The target was a GyrI-like domain-containing protein from Evansella.

Target sequence: METAEVKIVKKPSFQVTGLKWEGGFRQAAKGRIRDTIEEFIDREEEVENPTDTSRMWGLSYHTMPDGFTHYTGYEVEGEAELPDGMEAVIVPEYTYAVYSHRKGQDIGSSYARLSQWIQENGYVPFKEEDLPDYDPLPMKFELYNYENILSEVPEFDIYIPVTKK

Starting minibinder sequence: SSEERRERFRETLEEAVAEFRRRVSDDLSEEERLDKVLDYAYAVFFFHYGISLSQIDIEVASDGDEYVFRIRSRGQTFTLRVPKQ

Computed backbone of the complex, before any changes:
Amino acid sequence: METAEVKIVKKPSFQVTGLKWEGGFRQAAKGRIRDTIEEFIDREEEVENPTDTSRMWGLSYHTMPDGFTHYTGYEVEGEAELPDGMEAVIVPEYTYAVYSHRKGQDIGSSYARLSQWIQENGYVPFKEEDLPDYDPLPMKFELYNYENILSEVPEFDIYIPVTKK
Amino acid sequence: SSEERRERFRETLEEAVAEFRRRVSDDLSEEERLDKVLDYAYAVFFFHYGISLSQIDIEVASDGDEYVFRIRSRGQTFTLRVPKQ
């Protein structure tokens, strides 16, 4: 049984146009965050200058002791007007450890494998100064195939910002 | 596999109970404790599942020296017992 390898990827600063959700972890589990994802899907054609409409970002930031901030949207390039109620999120240039989660794999095992690999290979998760430090992975970026982001068995790439120890 | 998922859920719940023990005072009622440990369960599941947390439903009850968690995920239900101490 082969597992996907972790890749180190340096990605220049980029912008996501999408919808923001903020709330508690239990609220997210009860489907409140899925409502925001569904709204984006209904409105995705409003986004100007998307670089790839087959892929959707989910950017999660652990911003509160009992909750988080999430952005769901398209990567865009160039200047564009924002649709009503959407936001532009600028992601700085980071180096990422990237793991591809495939259908049927356990998501927690995918995150655990990625975290173990980061530690074993001389990296640490990067954290912006204004994020709480009690989550070992306070920035969790996920890049989904558009057609399965709401699937019970999604596929997505996990991007964790890292730095060398 | 179901066995891998069950084991991962158990590990996640054990972490959540440990965090709950470290952070929550002894003077809460049992009902308040169950509510708080459930909050910690969802938080720690977020640490390990990201937004796929929305595919997970967790309930908890007390049974003697254990918490009994029931997790529904992708059409499957897991019942997992975790020591309170």

All structures and binding outcomes described here were predicted by computation, and none was measured.

The first mutant carried S52A, in the binder's third helix, and was predicted to bind much more tightly. The serine had only grazed target residues I107, Y144 and F156, whereas the alanine settled against I107. A hydroxyl is costly to bury without a hydrogen-bond partner, so a plain methyl group probably suited this nonpolar spot better. The mutant became the working design.

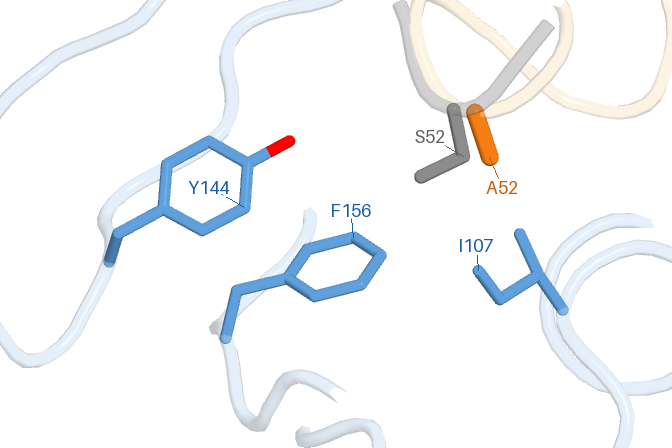
S52A with target residues I107, Y144 and F156; in the close-ups the old side chain is gray, the new one orange and the target's residues blue. Only one of the repeated predictions is pictured each time, with dashes for its possible hydrogen bonds; the text counts only contacts that most of the models share.

L53I in the third helix, together with I56E in the following loop, had a strongly negative predicted effect. The leucine had rested on the target's A29 and F68, but isoleucine only brushed A29. Position 56 stayed at the margin of A29 with either side chain. Branching closer to the backbone may have spoiled the fit at 53, although the new charge at 56 could also have contributed. Neither mutation was kept.

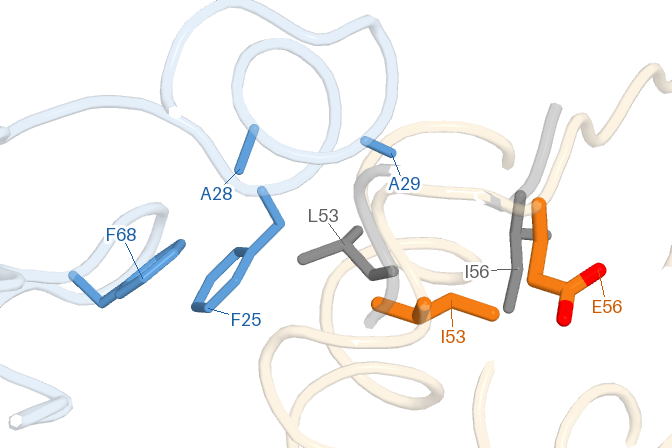
L53I and I56E with target residues F25, A28, A29 and F68.

Pairing F47Y in the second helix with Q55L in the third left predicted binding about the same. The tyrosine kept the target's H62 and D135, gave up Y134 and P136, and gained a backbone hydrogen bond to K140. The leucine still lay against the target's E152 but could not make the glutamine's hydrogen bond to the S151 backbone. Gains and losses may have cancelled, and the working design stood.

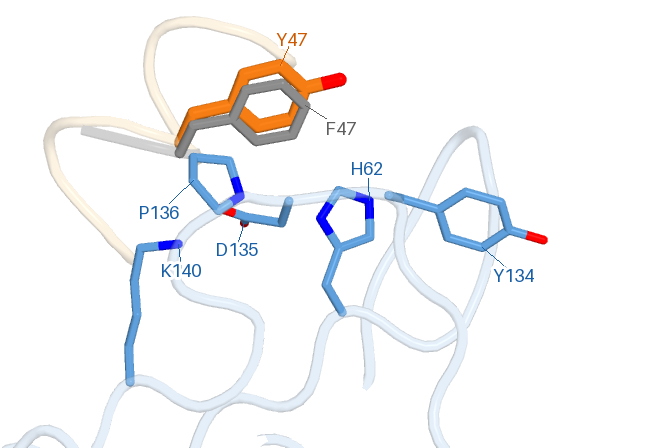
F47Y with target residues H62, Y134, D135, P136 and K140.

With I51P, in the third helix, the binder was predicted to bind far more weakly. The isoleucine had lain against the target's H70 and Y144, while proline reached only E142, and the binder's Y49 lost its hold on target I107. Proline is short and constrains the backbone, so it probably both vacated an aromatic patch and shifted its neighbors. It was discarded.

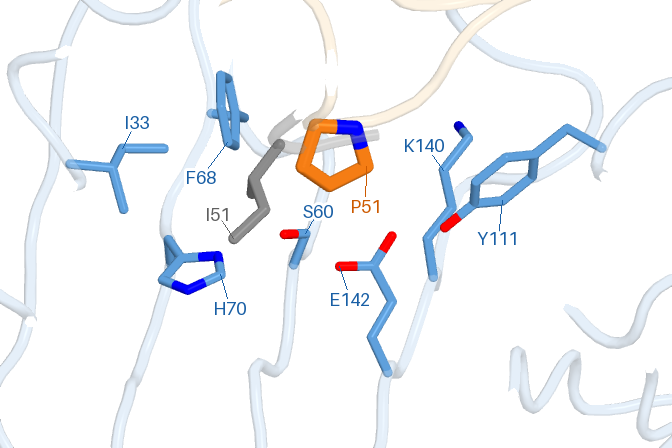
I51P with target residues I33, F68, H70, Y111 and E142.

The predicted effect of H48I, in the second helix, was strongly negative. The histidine had only skimmed the target's I107, G108, Y111 and P136, and isoleucine stayed near the latter two. Such faint contacts did not explain so large a loss. An indirect effect was possible, since the binder's F46 and F47 drew away from target H62 and Y134, respectively. Histidine was retained.

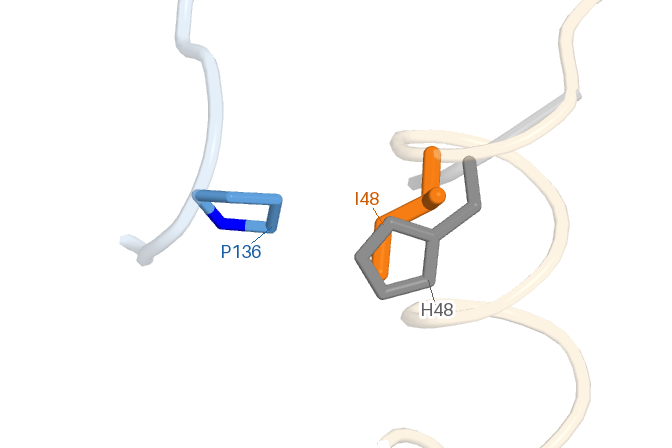
H48I with target residue P136.

The mutant F46L, also in the second helix, was predicted to bind more weakly. The phenylalanine had spanned the target's F25, S60, H62 and F68, of which leucine held only F25. The binder's Y49 and A52 also lost contact with target I107. A smaller, nonaromatic side chain apparently underfilled this largely aromatic pocket, and it was not adopted.

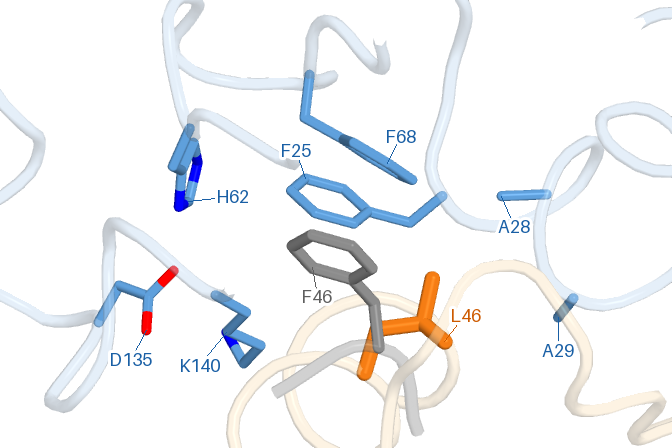
F46L with target residues F25, H62 and F68.

Two mutations in the first helix, E4G and R23V, together had a negative predicted effect. E4 had hovered near the target's S109 and R23 near its Y134, and neither replacement kept a lasting contact. The binder's R8 also lost its hydrogen bond to S109. Glycine and valine both favor a helix less than the residues they replaced, which may have mattered, but their effects could not be separated. Both were dropped.

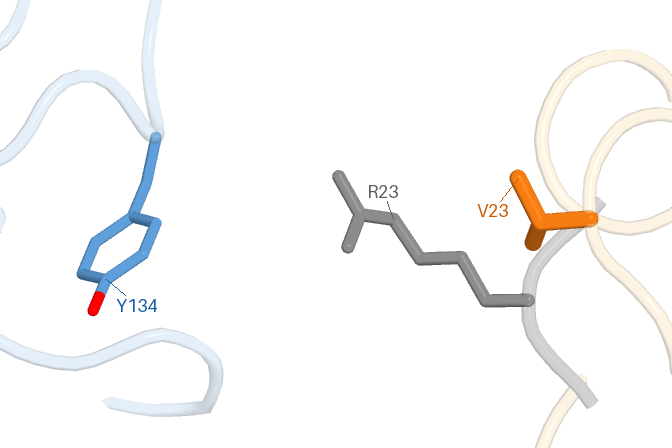
R23V with target residue Y134.

For F47Q, the predicted effect was positive. The phenylalanine had touched the target's H62, Y134, D135 and P136, and glutamine kept only D135 and P136. Nearby, the binder's I51 exchanged target Y144 for I33. The contacts alone did not account for the gain, though a flexible, polar amide may sit more comfortably than a ring beside an acidic loop residue. F47Q joined S52A in the working design.

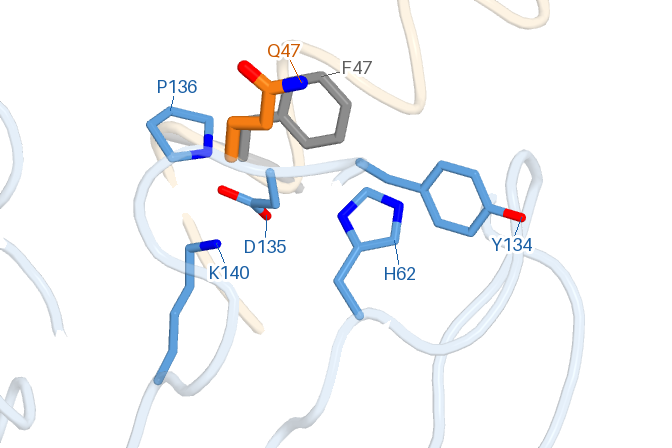
F47Q with target residues H62, Y134, D135, P136 and K140.

Y42H, in the second helix, made little difference to predicted binding. The histidine preserved the tyrosine's contacts with the target's F25 and R26 and lost A29, which the binder's L53 picked up. A smaller ring seemed adequate on this target helix, but it offered no advantage and tyrosine stayed.

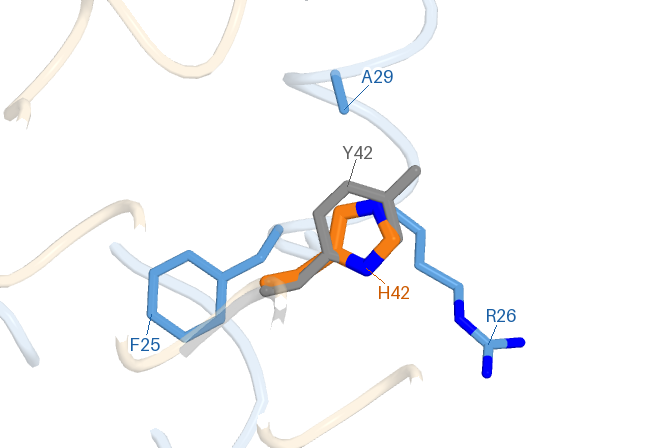
Y42H with target residues F25, R26 and A29.

The binder bearing F46P was predicted to bind much more weakly. It could not be placed reliably on the target, so no new contacts could be read. Proline removed the ring that had met the target's F25, S60, H62 and F68, and probably also disrupted the second helix, having no backbone NH to donate. The mutation was rejected.

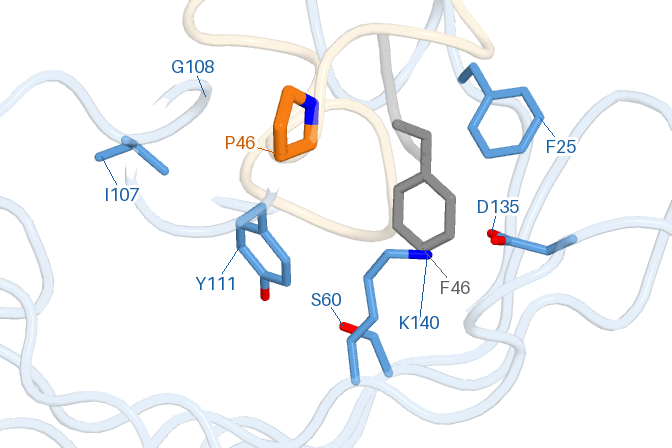
F46P laid onto the earlier design's pose, with target residues F25, S60, D135 and K140.

S54R and Q55L, made together in the third helix, gave a mutant predicted to bind more tightly. The serine had touched the target's R34. Arginine instead lay along I37 and Y144 and hydrogen-bonded to both Y144 and the I149 backbone, a natural use of its long stem and polar tip. The leucine traded the glutamine's hydrogen bond to target S151 for nonpolar contact with E152 and P154. The binder's I51 also gained target F68 and Y144, and its Q47 formed a backbone hydrogen bond to target K140. Neither mutation was tested alone, so the credit belonged to the pair, and both entered the working design.

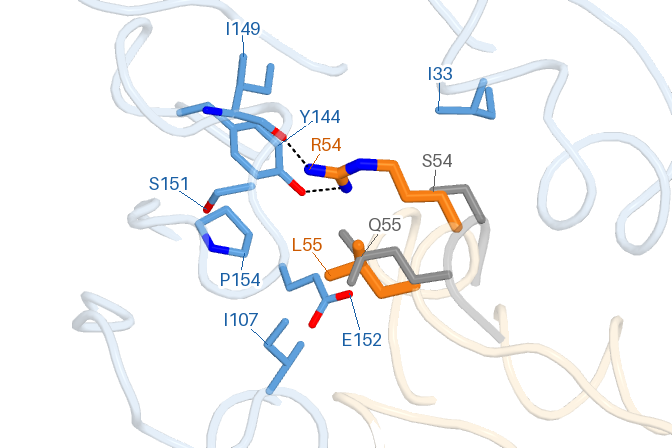
S54R and Q55L with target residues Y144, I149, S151, E152 and P154.

Combining F46W with R54Q produced a large negative predicted effect. The tryptophan kept the phenylalanine's partners and added the target's K140, but the binder's Q47 lost its backbone hydrogen bond to that lysine. Glutamine at 54 bonded to target R34, abandoning I37, Y144 and I149. Crowding at one site and shorter reach at the other were both plausible causes, and the pair was set aside.

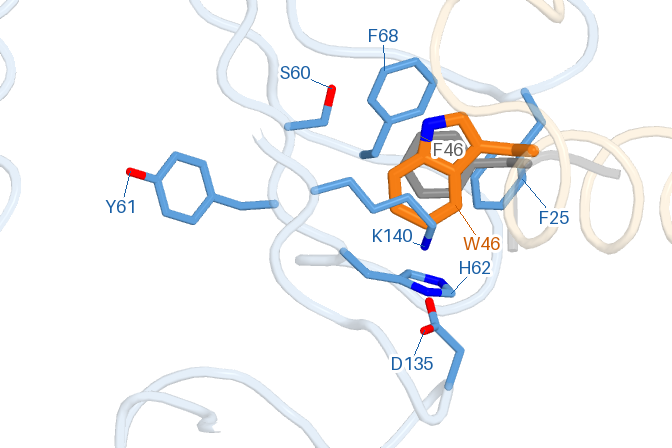
F46W with target residues F25, S60, H62, F68 and K140.

F46W with Q47P was predicted to bind far more weakly. Here the tryptophan left the target's H62, touched K140 and hydrogen-bonded to D135. The proline stayed against D135 but lacked the glutamine's backbone bond to K140. Farther off, the binder's D35 lost its backbone hydrogen bond to target R26. A bulkier ring beside a proline may have distorted the second helix, and the working design was unchanged.

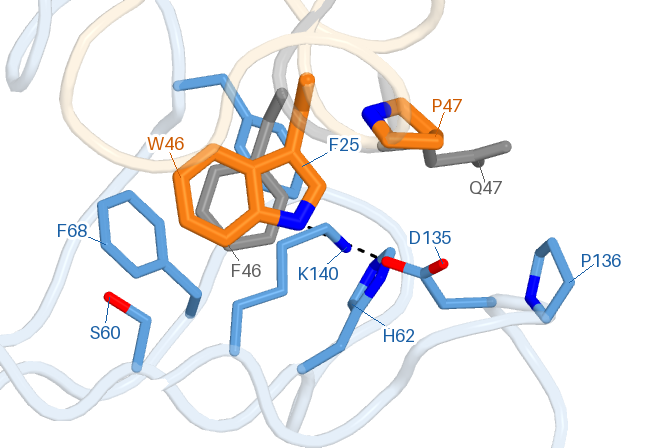
F46W and Q47P with target residues F25, H62, F68, D135 and K140.

When Q47V was combined with G50I, in the loop between the second and third helices, the predicted effect was severely negative. No dependable bound arrangement emerged. The glutamine had engaged the target's D135 and K140, and the glycine had lain just within reach of Y111, K140 and E142. Isoleucine may have been too bulky for that turn, though the valine could have shared the blame. Neither was carried forward.

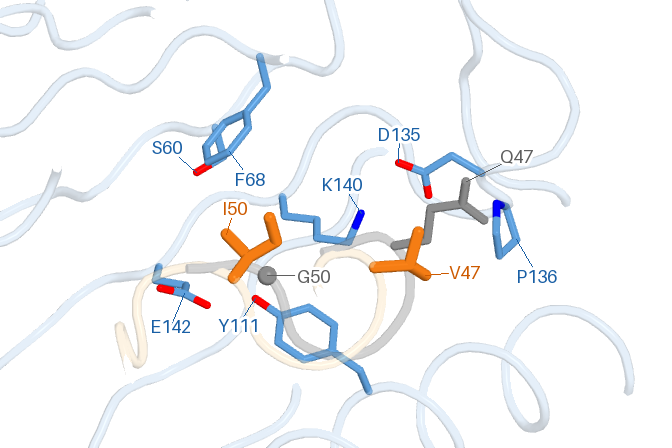
Q47V and G50I with target residues Y111, D135, K140 and E142.

Predicted binding was essentially unchanged by F46Y. The tyrosine met the same target residues as phenylalanine, namely F25, S60, H62 and F68, while the binder's R8 slipped off target S109. The pocket seemed to accept an added hydroxyl without rewarding it, so phenylalanine remained.

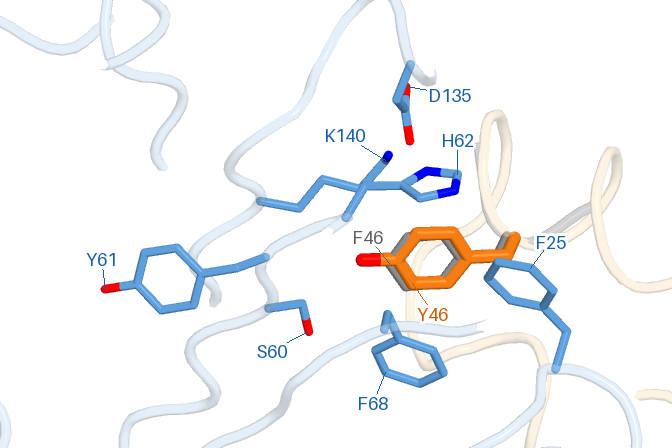
F46Y with target residues F25, S60, H62 and F68.

G50K had a strongly negative predicted effect. Where glycine had made only glancing contact, lysine reached in among the target's S60, Y111, K140 and E142. It formed a salt bridge with E142 and hydrogen bonds to S60 and the G58 and K140 backbones. However, the binder's Q47 lost its bond to target K140, I51 lost F68 and R54 lost its close fit against Y144. The new interactions apparently did not repay the cost of burying a charge and displacing neighbors. Glycine was kept.

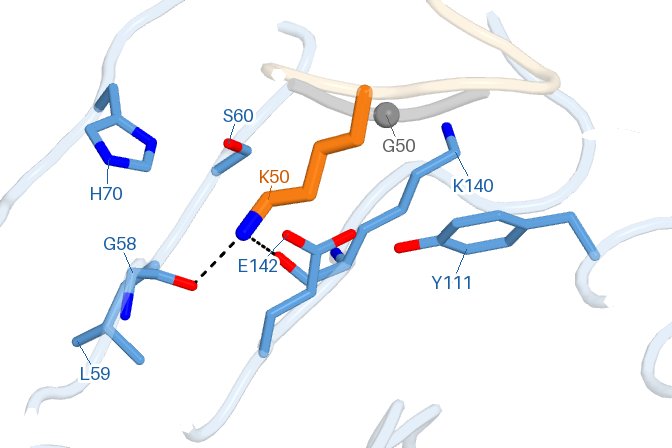
G50K with target residues G58, S60, Y111, K140 and E142.

On its own, F46W was predicted to bind more weakly. The tryptophan retained the target's F25, H62 and F68 but not S60. The binder's Q47 again lost its backbone bond to target K140, as in both double mutants containing F46W, suggesting that the larger ring crowded its surroundings. The penalty was milder than in those mutants, so R54Q and Q47P had probably each added harm. The tryptophan was not kept.

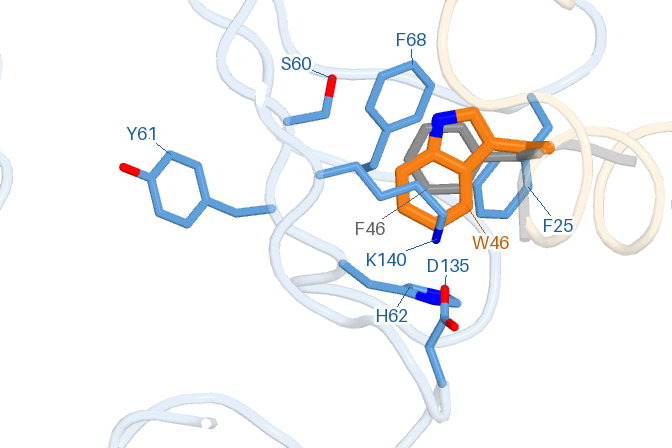
F46W with target residues F25, S60, H62, F68 and K140.

The loop mutation I56V was neutral in its predicted effect. Like isoleucine, valine only grazed the target's A29, so removing a carbon at this peripheral position apparently cost little. The working design kept its isoleucine.

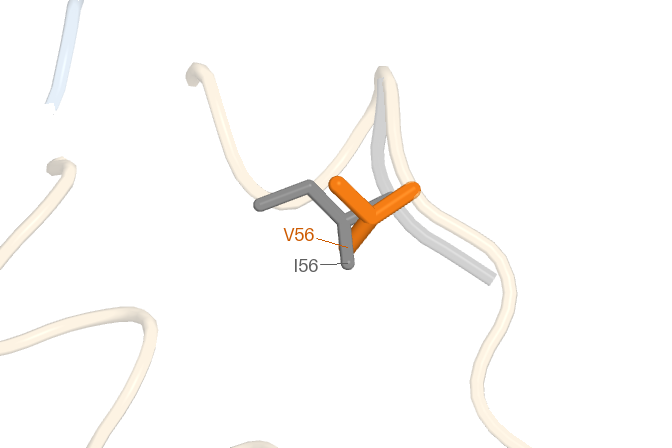
I56V, with no target residue close enough to be drawn.

The best design overall carried F47Q, S52A, S54R and Q55L. It had a confidently modelled interface and was predicted to bind much more tightly than the starting binder.

Final sequence: SSEERRERFRETLEEAVAEFRRRVSDDLSEEERLDKVLDYAYAVFFQHYGIALRLIDIEVASDGDEYVFRIRSRGQTFTLRVPKQ

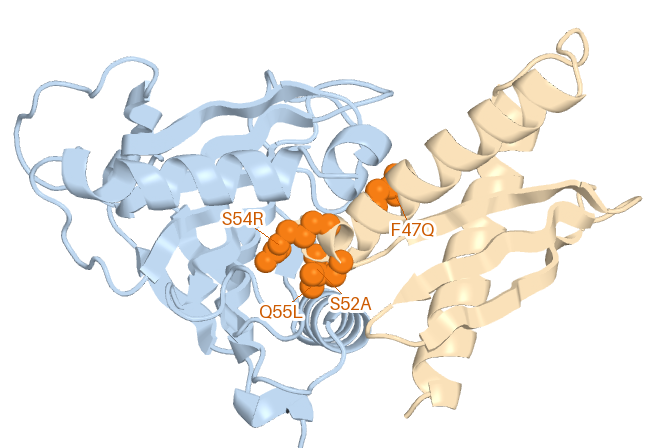
The whole final complex, with the target pale blue, the binder pale orange and the side chains that differ from the start as orange spheres.

Against this target, the predictions favored a closely fitted nonpolar core drawn from the binder's second and third helices. Position 46 needed a single six-membered ring, phenylalanine or tyrosine, for the pocket formed by target F25, S60, H62 and F68. Isoleucine at 51 covered target I33, F68, H70 and Y144, alanine at 52 suited target I107, and leucine at 53 lay on target F25 and A29. Position 42 accepted tyrosine or histidine.

Around that core, the predictions favored glutamine at 47 beside target D135 and K140, and the pairing of arginine at 54, reaching target Y144 and I149, with leucine at 55, against target E152 and P154. Salt bridges from binder D35 and D39 to target R26, and from D57 to target K30, completed the modelled rim, though they were never varied. The predictions also favored keeping histidine at 48 and glycine at 50, despite their sparse contacts. They disfavored proline in the interface helices, leucine or tryptophan at 46, and a long side chain at 50, even one that made attractive contacts of its own.